Student: The target is the cyclin-like domain-containing protein from Ovis.

Target sequence: MNGRMCAILVDWLVQVHSKFRLLQETLYMCVAIMDRYAQAQPVSPKKLLLVGIMALLLASKYEEMFSPNIEDFVYITNNAYTSSQIREM

Starting minibinder: MSPRRRARQRRRLARQIPFRRQERQARRLASSPAARERVRDVKIDFLLRLLLVVEARISSLSADALEDLIDDALDDFFDSGALLRAARA

Predicted structure:
Amino acid sequence: MNGRMCAILVDWLVQVHSKFRLLQETLYMCVAIMDRYAQAQPVSPKKLLLVGIMALLLASKYEEMFSPNIEDFVYITNNAYTSSQIREM
Amino acid sequence: MSPRRRARQRRRLARQIPFRRQERQARRLASSPAARERVRDVKIDFLLRLLLVVEARISSLSADALEDLIDDALDDFFDSGALLRAARA
């Protein structure tokens, strides 16, 4: 696991977290899910980013009263990924 | 907001209020560090398992079907009482 790539991913997740105004607990849960995923599954840097997006979505649906849906996450990530790329993960 | 998205949000609100009450109760019941760790582990384990299910189905389901699958899984988790059992054990 590349420490610089982890920092880039975390910074991006923090930006998305801030954009959606999510609770800090949601971000902590997202990171915890990703850590457990990486322990159980081999993961490339590209896959880890997509897993991080999915983890943030699921954590938000768990913790938030008003969580973003898949389409909201697609909109936010449109500079990096399309809806089909998220769905292909 | 589309009618489908509005209906999904109403379903989520109906779930989130009693779920928040259950989560607060689990936190109150978890009086030891071990109990608090079990409660955290149960929810992170659930979300990881859900992520793996979403990952397996993301290429074959529509965004709406994925949202429904996630909402169904969350409803099942809350109805199971898993948080309260972890807090008490």
């Amino acid at each position: 696991m590349n420490g610089r790539m982890c920092a880039i991913l975390v910074d991006w997740l923090v930006q998305v977290h801030s954009k959606f105004r999510l609770l800090q607990e949601t971000l902590y849960m997202c990171v915890a899910i990703m850590d457990r995923y990486a322990q159980a599954q081999p993961v490339s840097p590209k896959k880890l980013l997509l897993v991080g997006i999915m983890a943030l979505l699921l954590a938000s649906k768990y913790e938030e009263m008003f969580s973003p849906n898949i389409e909201d996450f697609v909109y936010i990530t449109n500079n990096a990924y399309t809806s089909s790329q998220i769905r292909e993960m | 907001m589309s009618p489908r998205r509005r209906a999904r949000q109403r379903r989520r609100l109906a779930r989130q209020i009693p779920f928040r009450r259950q989560e607060r109760q689990a936190r109150r019941l978890a009086s030891s560090p071990a109990a608090r760790e079990r409660v955290r582990d149960v929810k992170i384990d659930f979300l990881l398992r859900l992520l793996l299910v979403v990952e397996a189905r993301i290429s074959s389901l529509s965004a709406d079907a994925l949202e429904d699958l996630i909402d169904d899984a969350l409803d099942d988790f809350f109805d199971s009482g898993a948080l309260l059992r972890a807090a008490r054990a």

All structures and binding outcomes here are computed predictions, not measurements.

What does Q16L+D41F+L83K do to the binder in the first trial?

Tutor: Predicted binding is reduced. In the binder's first helix, Leu16 cannot make Gln16's hydrogen bonds to the backbone of target Tyr62 and Glu64. In its second, Phe41 rests against target Arg36 but gives up Asp41's salt bridge. Either loss could matter.

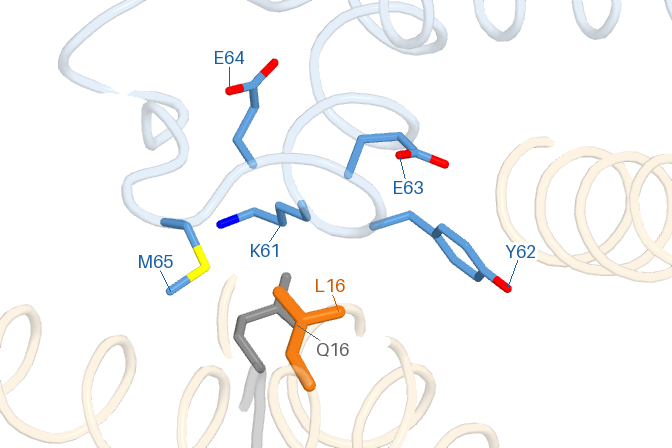
Q16L beside target Tyr62, Glu64 and Met65, with the old side chain gray, the new one orange and target residues blue. Only one of the repeated predictions is pictured each time, with dashes for its possible hydrogen bonds; some don't hold up in repeat predictions, and the text doesn't count them.

Student: What about R5V+R15V+E23Q+E67A?

Tutor: It ranks worse than the start. Gln23 removes a like-charge pairing with target Glu63 and bonds to the target's Tyr62 backbone. However, the third helix loses Glu67's salt bridge to target Lys61 and its backbone bond to target Ile70, which may outweigh that gain.

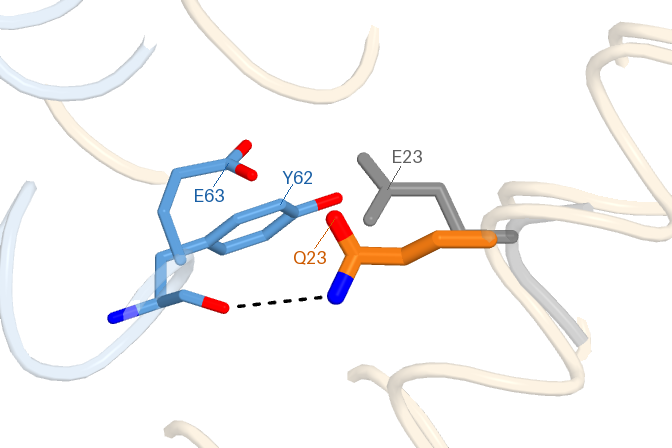
E23Q near target Tyr62 and Glu63.

Student: And R27A+L48A+E55L+I58Q?

Tutor: Predicted binding is improved, and this becomes the working design. In the second helix, Leu55 trades Glu55's polar bonds to target Tyr37 and Lys47 for nonpolar contact with target Tyr37, Leu50, Val51 and Met54. Ala48 still reaches target Arg36 and Tyr37. Leucine plausibly suits this greasy patch, though no replacement is tested alone.

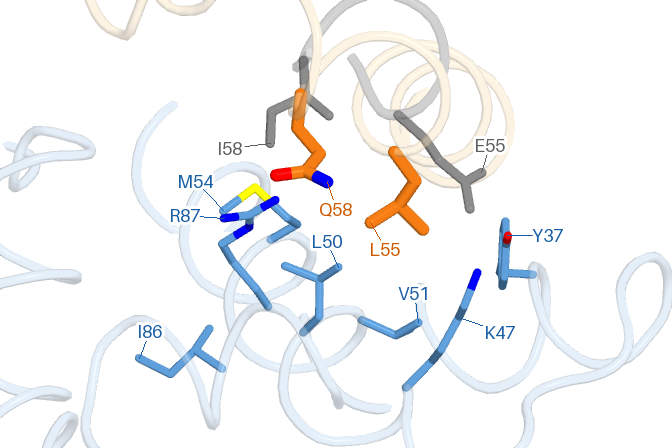
E55L and I58Q with target Tyr37, Lys47, Leu50, Val51 and Met54.

Student: How does D45R+E67Q+L83E compare with that?

Tutor: It is expected to reduce affinity. Arg45 puts a positive charge beside target Arg36, where Asp45 forms a salt bridge. Gln67 keeps the backbone bond to target Ile70 but loses the salt bridge to target Lys61. Both basic target residues seem to prefer acidic partners.

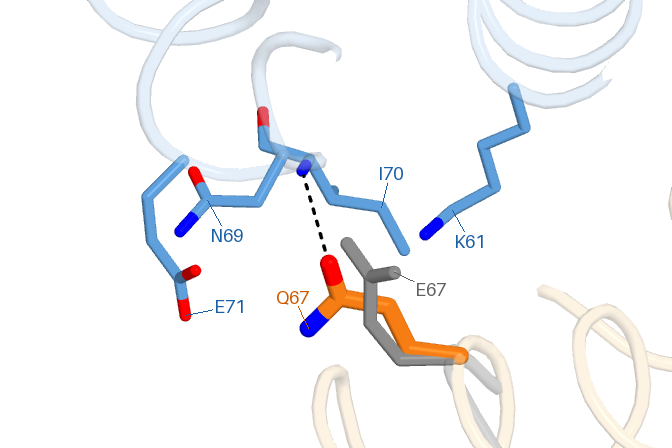
E67Q beside target Lys61, Asn69 and Ile70.

Student: What happens with R5Q+Q9E+K43R?

Tutor: Predicted binding is unchanged, so the working design stays. Arg43 lies against target Tyr62 as Lys43 does. Gln5 drops the salt bridge to target Glu71, which appears dispensable.

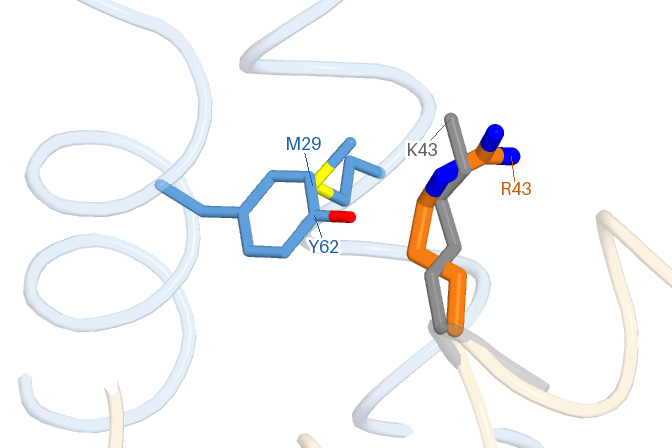
K43R near target Met29 and Tyr62.

Student: Next is L47M+I70Y+L83R.

Tutor: That ranks worse. Met47 adds contact with target Leu58, while the binder's Tyr70 reaches target Met54 and Leu57. The contacts don't explain the decline, and touching more residues need not mean fitting better.

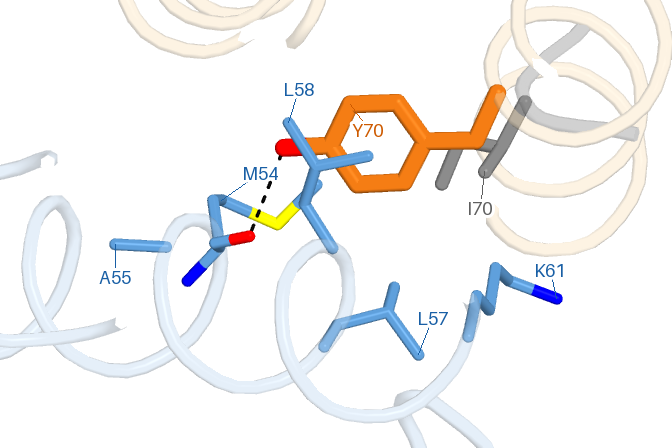
I70Y among target Met54, Leu57, Leu58 and Lys61.

Student: What of Q9E+L13V+Q16M, all in the first helix?

Tutor: The ranking is about level. Val13 keeps contact with target Phe66, and Met16 with target Met65. Gln16's backbone bonds go, but binder Arg12 gains bonds to the backbone of target Lys61, Glu64 and Met65, perhaps compensating.

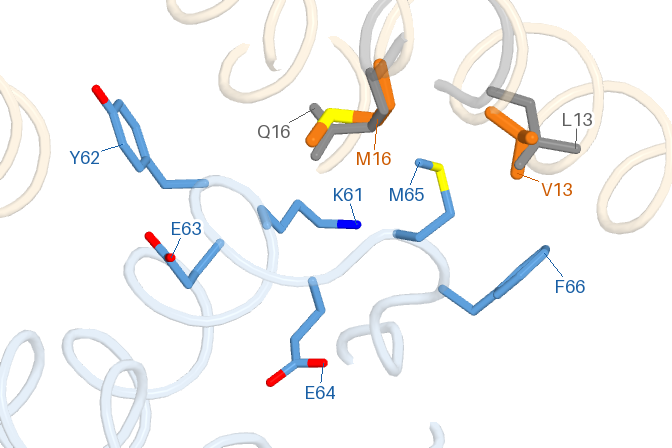
Q16M and L13V beside target Glu64, Met65 and Phe66.

Student: And R5W+I44V+L47E+L52F?

Tutor: Predicted binding is greatly reduced, and the binder cannot be placed reliably. In the working design, Ile44 and Leu47 of the second helix cover target Ile33, with Leu47 also meeting target Tyr62. Burying glutamate's charge there is a likely cause, though the other replacements may contribute.

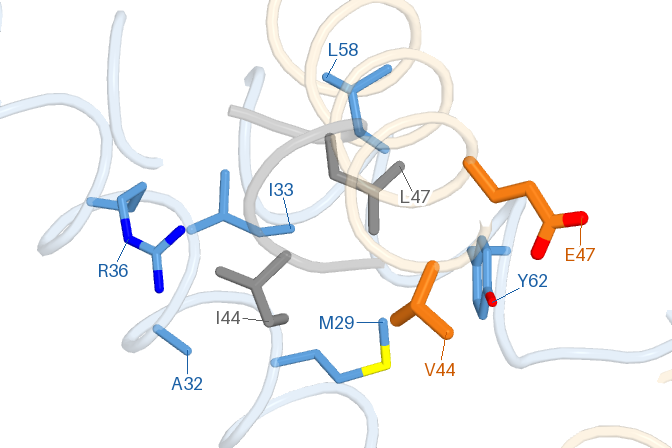
L47E and I44V laid onto the earlier design's pose, near target Ile33, Arg36 and Tyr62.

Student: How does L13G+F19Y+R40E fare?

Tutor: Expected affinity holds steady. Gly13 only grazes target Met65 and Phe66, Tyr19 leaves target Tyr62, and Glu40 sits near the like-charged target Glu25. These positions seem to contribute little.

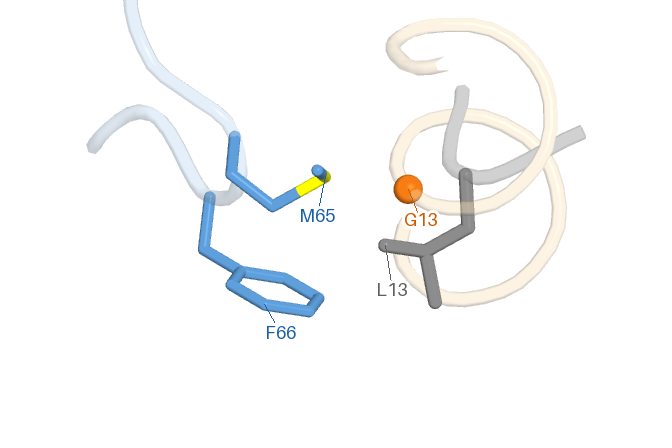
L13G opposite target Met65 and Phe66.

Student: What about R12D+K43Y+L83F?

Tutor: It ranks far worse. Asp12 loses Arg12's hydrogen bond to target Ser67, while Tyr43 still meets target Tyr62 and binder Ile44 slips off target Ile33. Short, acidic aspartate may be a poor substitute, but the contacts don't fully explain so large a drop.

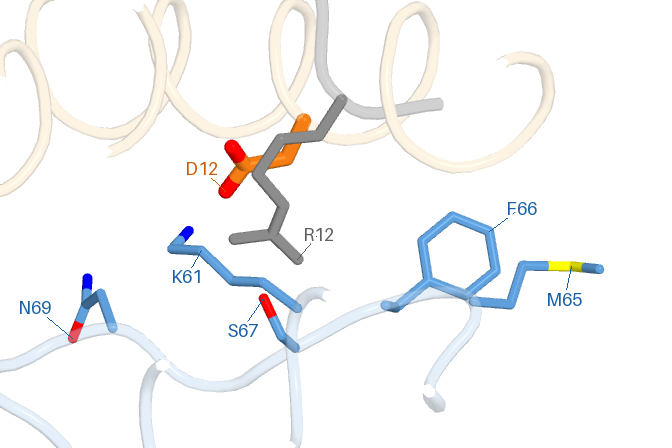
R12D near target Lys61, Met65 and Ser67.

Student: And R5Q+L52R+L74I?

Tutor: This is expected to enhance affinity, and it becomes the working design. In the third helix, Ile74 touches target Tyr62 as well as Lys61. Arg52 stays against target Tyr37, and binder Arg12 bonds to the backbone of target Lys61, Glu64 and Met65 as Gln16's bonds disappear. R5Q appeared earlier in a neutral trial, so the other replacements are likelier contributors.

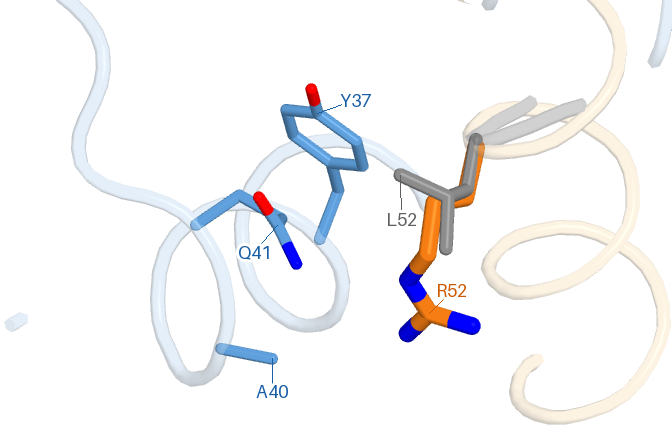
L52R beside target Tyr37, Ala40 and Gln41.

Student: What does R20E+D71E+I74V+L83M do from there?

Tutor: Predicted binding is reduced. The shorter Val74 no longer reaches target Lys61 or Tyr62. Binder Glu71 lacks Asp71's salt bridge to target Lys61, and Glu20 lacks Arg20's bond to the target's Glu63 backbone. Arg12's backbone bonds vanish too, so the cost may be shared.

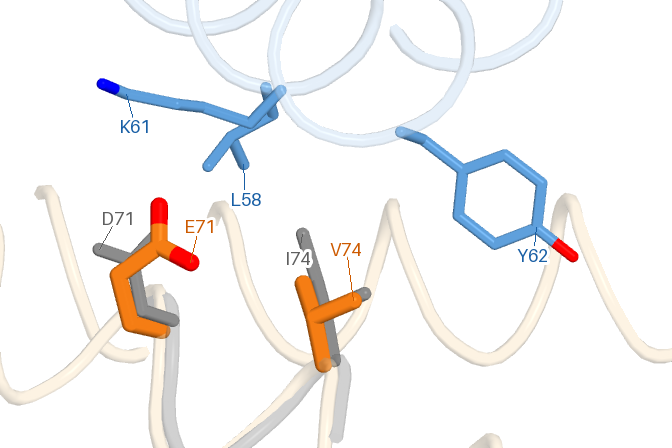
I74V and D71E near target Leu58, Lys61 and Tyr62.

Student: How about E23M+I44P+L51P+E67K?

Tutor: It ranks far worse, with no dependable bound arrangement. Proline disrupts helices, and here it replaces Ile44 and Leu51, which both fit against the target's nonpolar surface. Lys67 also reverses the charge facing target Lys61. Damage to the second helix seems likely.

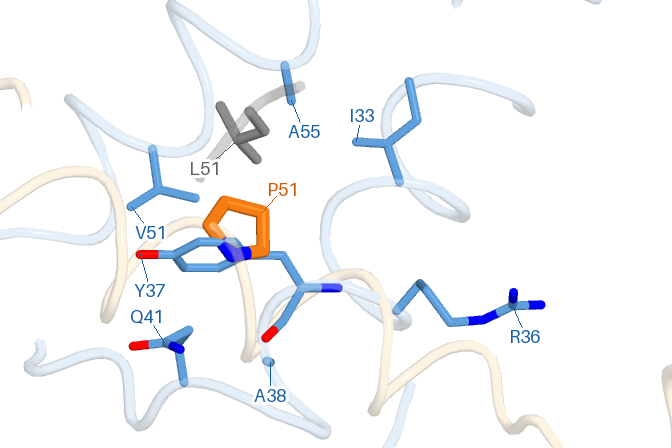
L51P laid onto the earlier design's pose, near target Ile33, Tyr37 and Ala55.

Student: And Q5E+E23V+L51K+I74L?

Tutor: A large loss of affinity is expected. Lys51 occupies Leu51's pocket among target Ile33, Tyr37, Met54, Ala55 and Leu58, and one of its interactions is a backbone hydrogen bond. That probably cannot repay burying a charge. Val23 and Leu74 also retreat from target Tyr62.

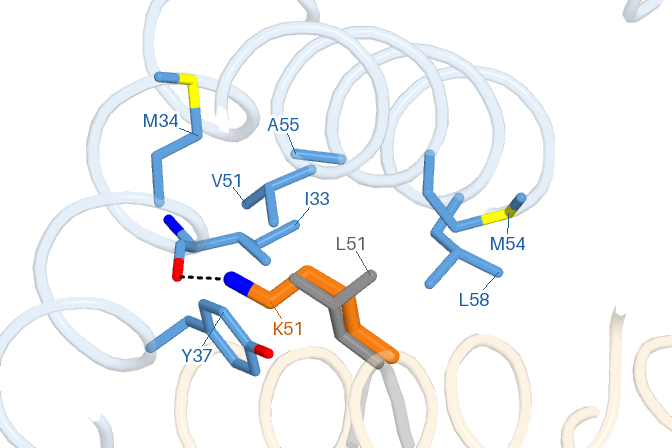
L51K among target Ile33, Tyr37, Met54 and Leu58.

Student: What happens with R40V+D41Y+L51G?

Tutor: This ranks worse. Gly51 has no side chain to fill that pocket and may loosen the helix. Tyr41 hydrogen-bonds to target Arg36 but cannot pair with its charge as Asp41 does.

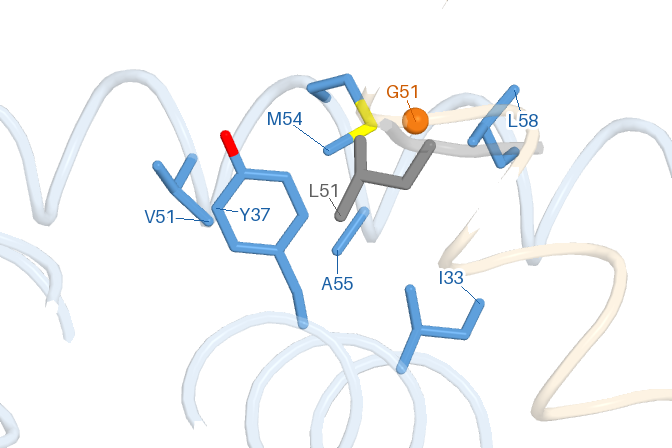
L51G facing target Ile33, Tyr37, Met54 and Leu58.

Student: What about Q9E+K43R+A63D?

Tutor: Predicted binding is unchanged. Arg43 adds a hydrogen bond to target Tyr62. In the third helix, Asp63 forms a salt bridge with target Arg87 but sits near target Glu71, so attraction and repulsion may cancel.

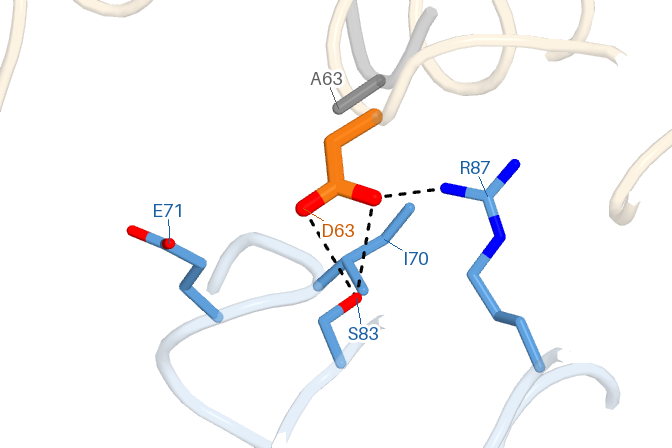
A63D near target Ile70, Glu71 and Arg87.

Student: And L13Y+D45S+A63I?

Tutor: It ranks about the same. Tyr13 covers target Met65 and Phe66 as leucine does, and Ile63 leans on target Ile70 and Glu71. Ser45 keeps a hydrogen bond to target Arg36, which may suffice with binder Asp41 still present.

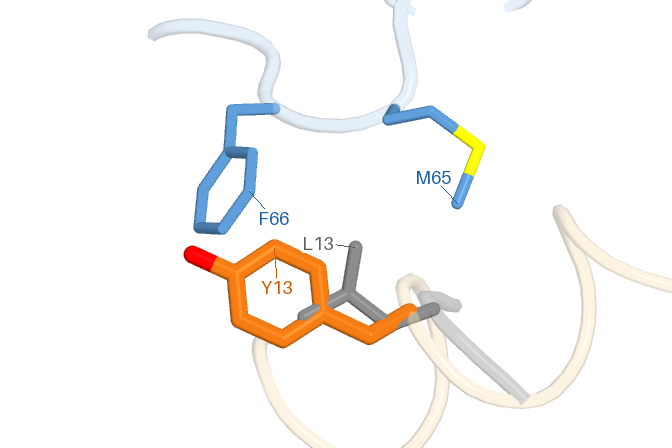
L13Y against target Met65 and Phe66.

Student: How does R12D+R40T+L50I+I74V fare?

Tutor: Predicted binding is reduced. Asp12 cannot donate Arg12's hydrogen bonds to the target backbone, and Val74 again falls short of target Lys61 and Tyr62. Binder Ile50 keeps contact with target Leu58, making those losses the likelier causes.

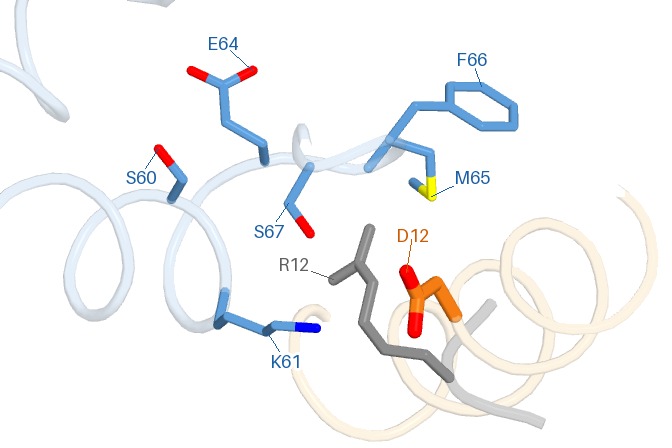
R12D beside target Lys61, Glu64, Met65 and Ser67.

Student: Which design is best overall, and what does this target want?

Tutor: The best carries R27A+L48A+E55L+I58Q and R5Q+L52R+L74I. It ranks better than the start, with a confidently predicted interface.

Final sequence: MSPRQRARQRRRLARQIPFRRQERQAARLASSPAARERVRDVKIDFLARLLRVVLARQSSLSADALEDLIDDAIDDFFDSGALLRAARA

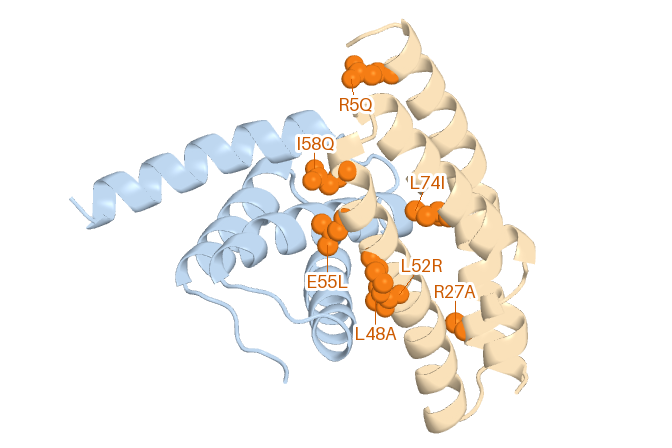
The final complex, with the target pale blue, the binder pale orange and side chains that differ from the start as orange spheres.

Tutor: Replacements always come in groups, so each position's role is inferred. The predictions favor an intact second helix with nonpolar Ile44, Leu47, Leu51 and Leu55 covering target Ile33, Tyr37, Met54 and Leu58. In the third helix, they favor binder Ile70 and Ile74 against target Lys61, with binder Phe77 and Phe78 meeting target Tyr62 as in the start.

Around that core, they favor acidic Asp41 facing target Arg36, an acidic or small polar side chain at binder position 45, and Glu67 and Asp71 facing target Lys61. Binder Arg12 supplies a long hydrogen-bond donor for the target backbone at Lys61, Glu64 and Met65, while binder positions 9, 13 and 63 appear tolerant.

The predictions disfavor buried charges at binder positions 47 and 51, proline or glycine in the second helix's core, positive charges facing target Arg36 or Lys61, aspartate at binder position 12 and valine at 74.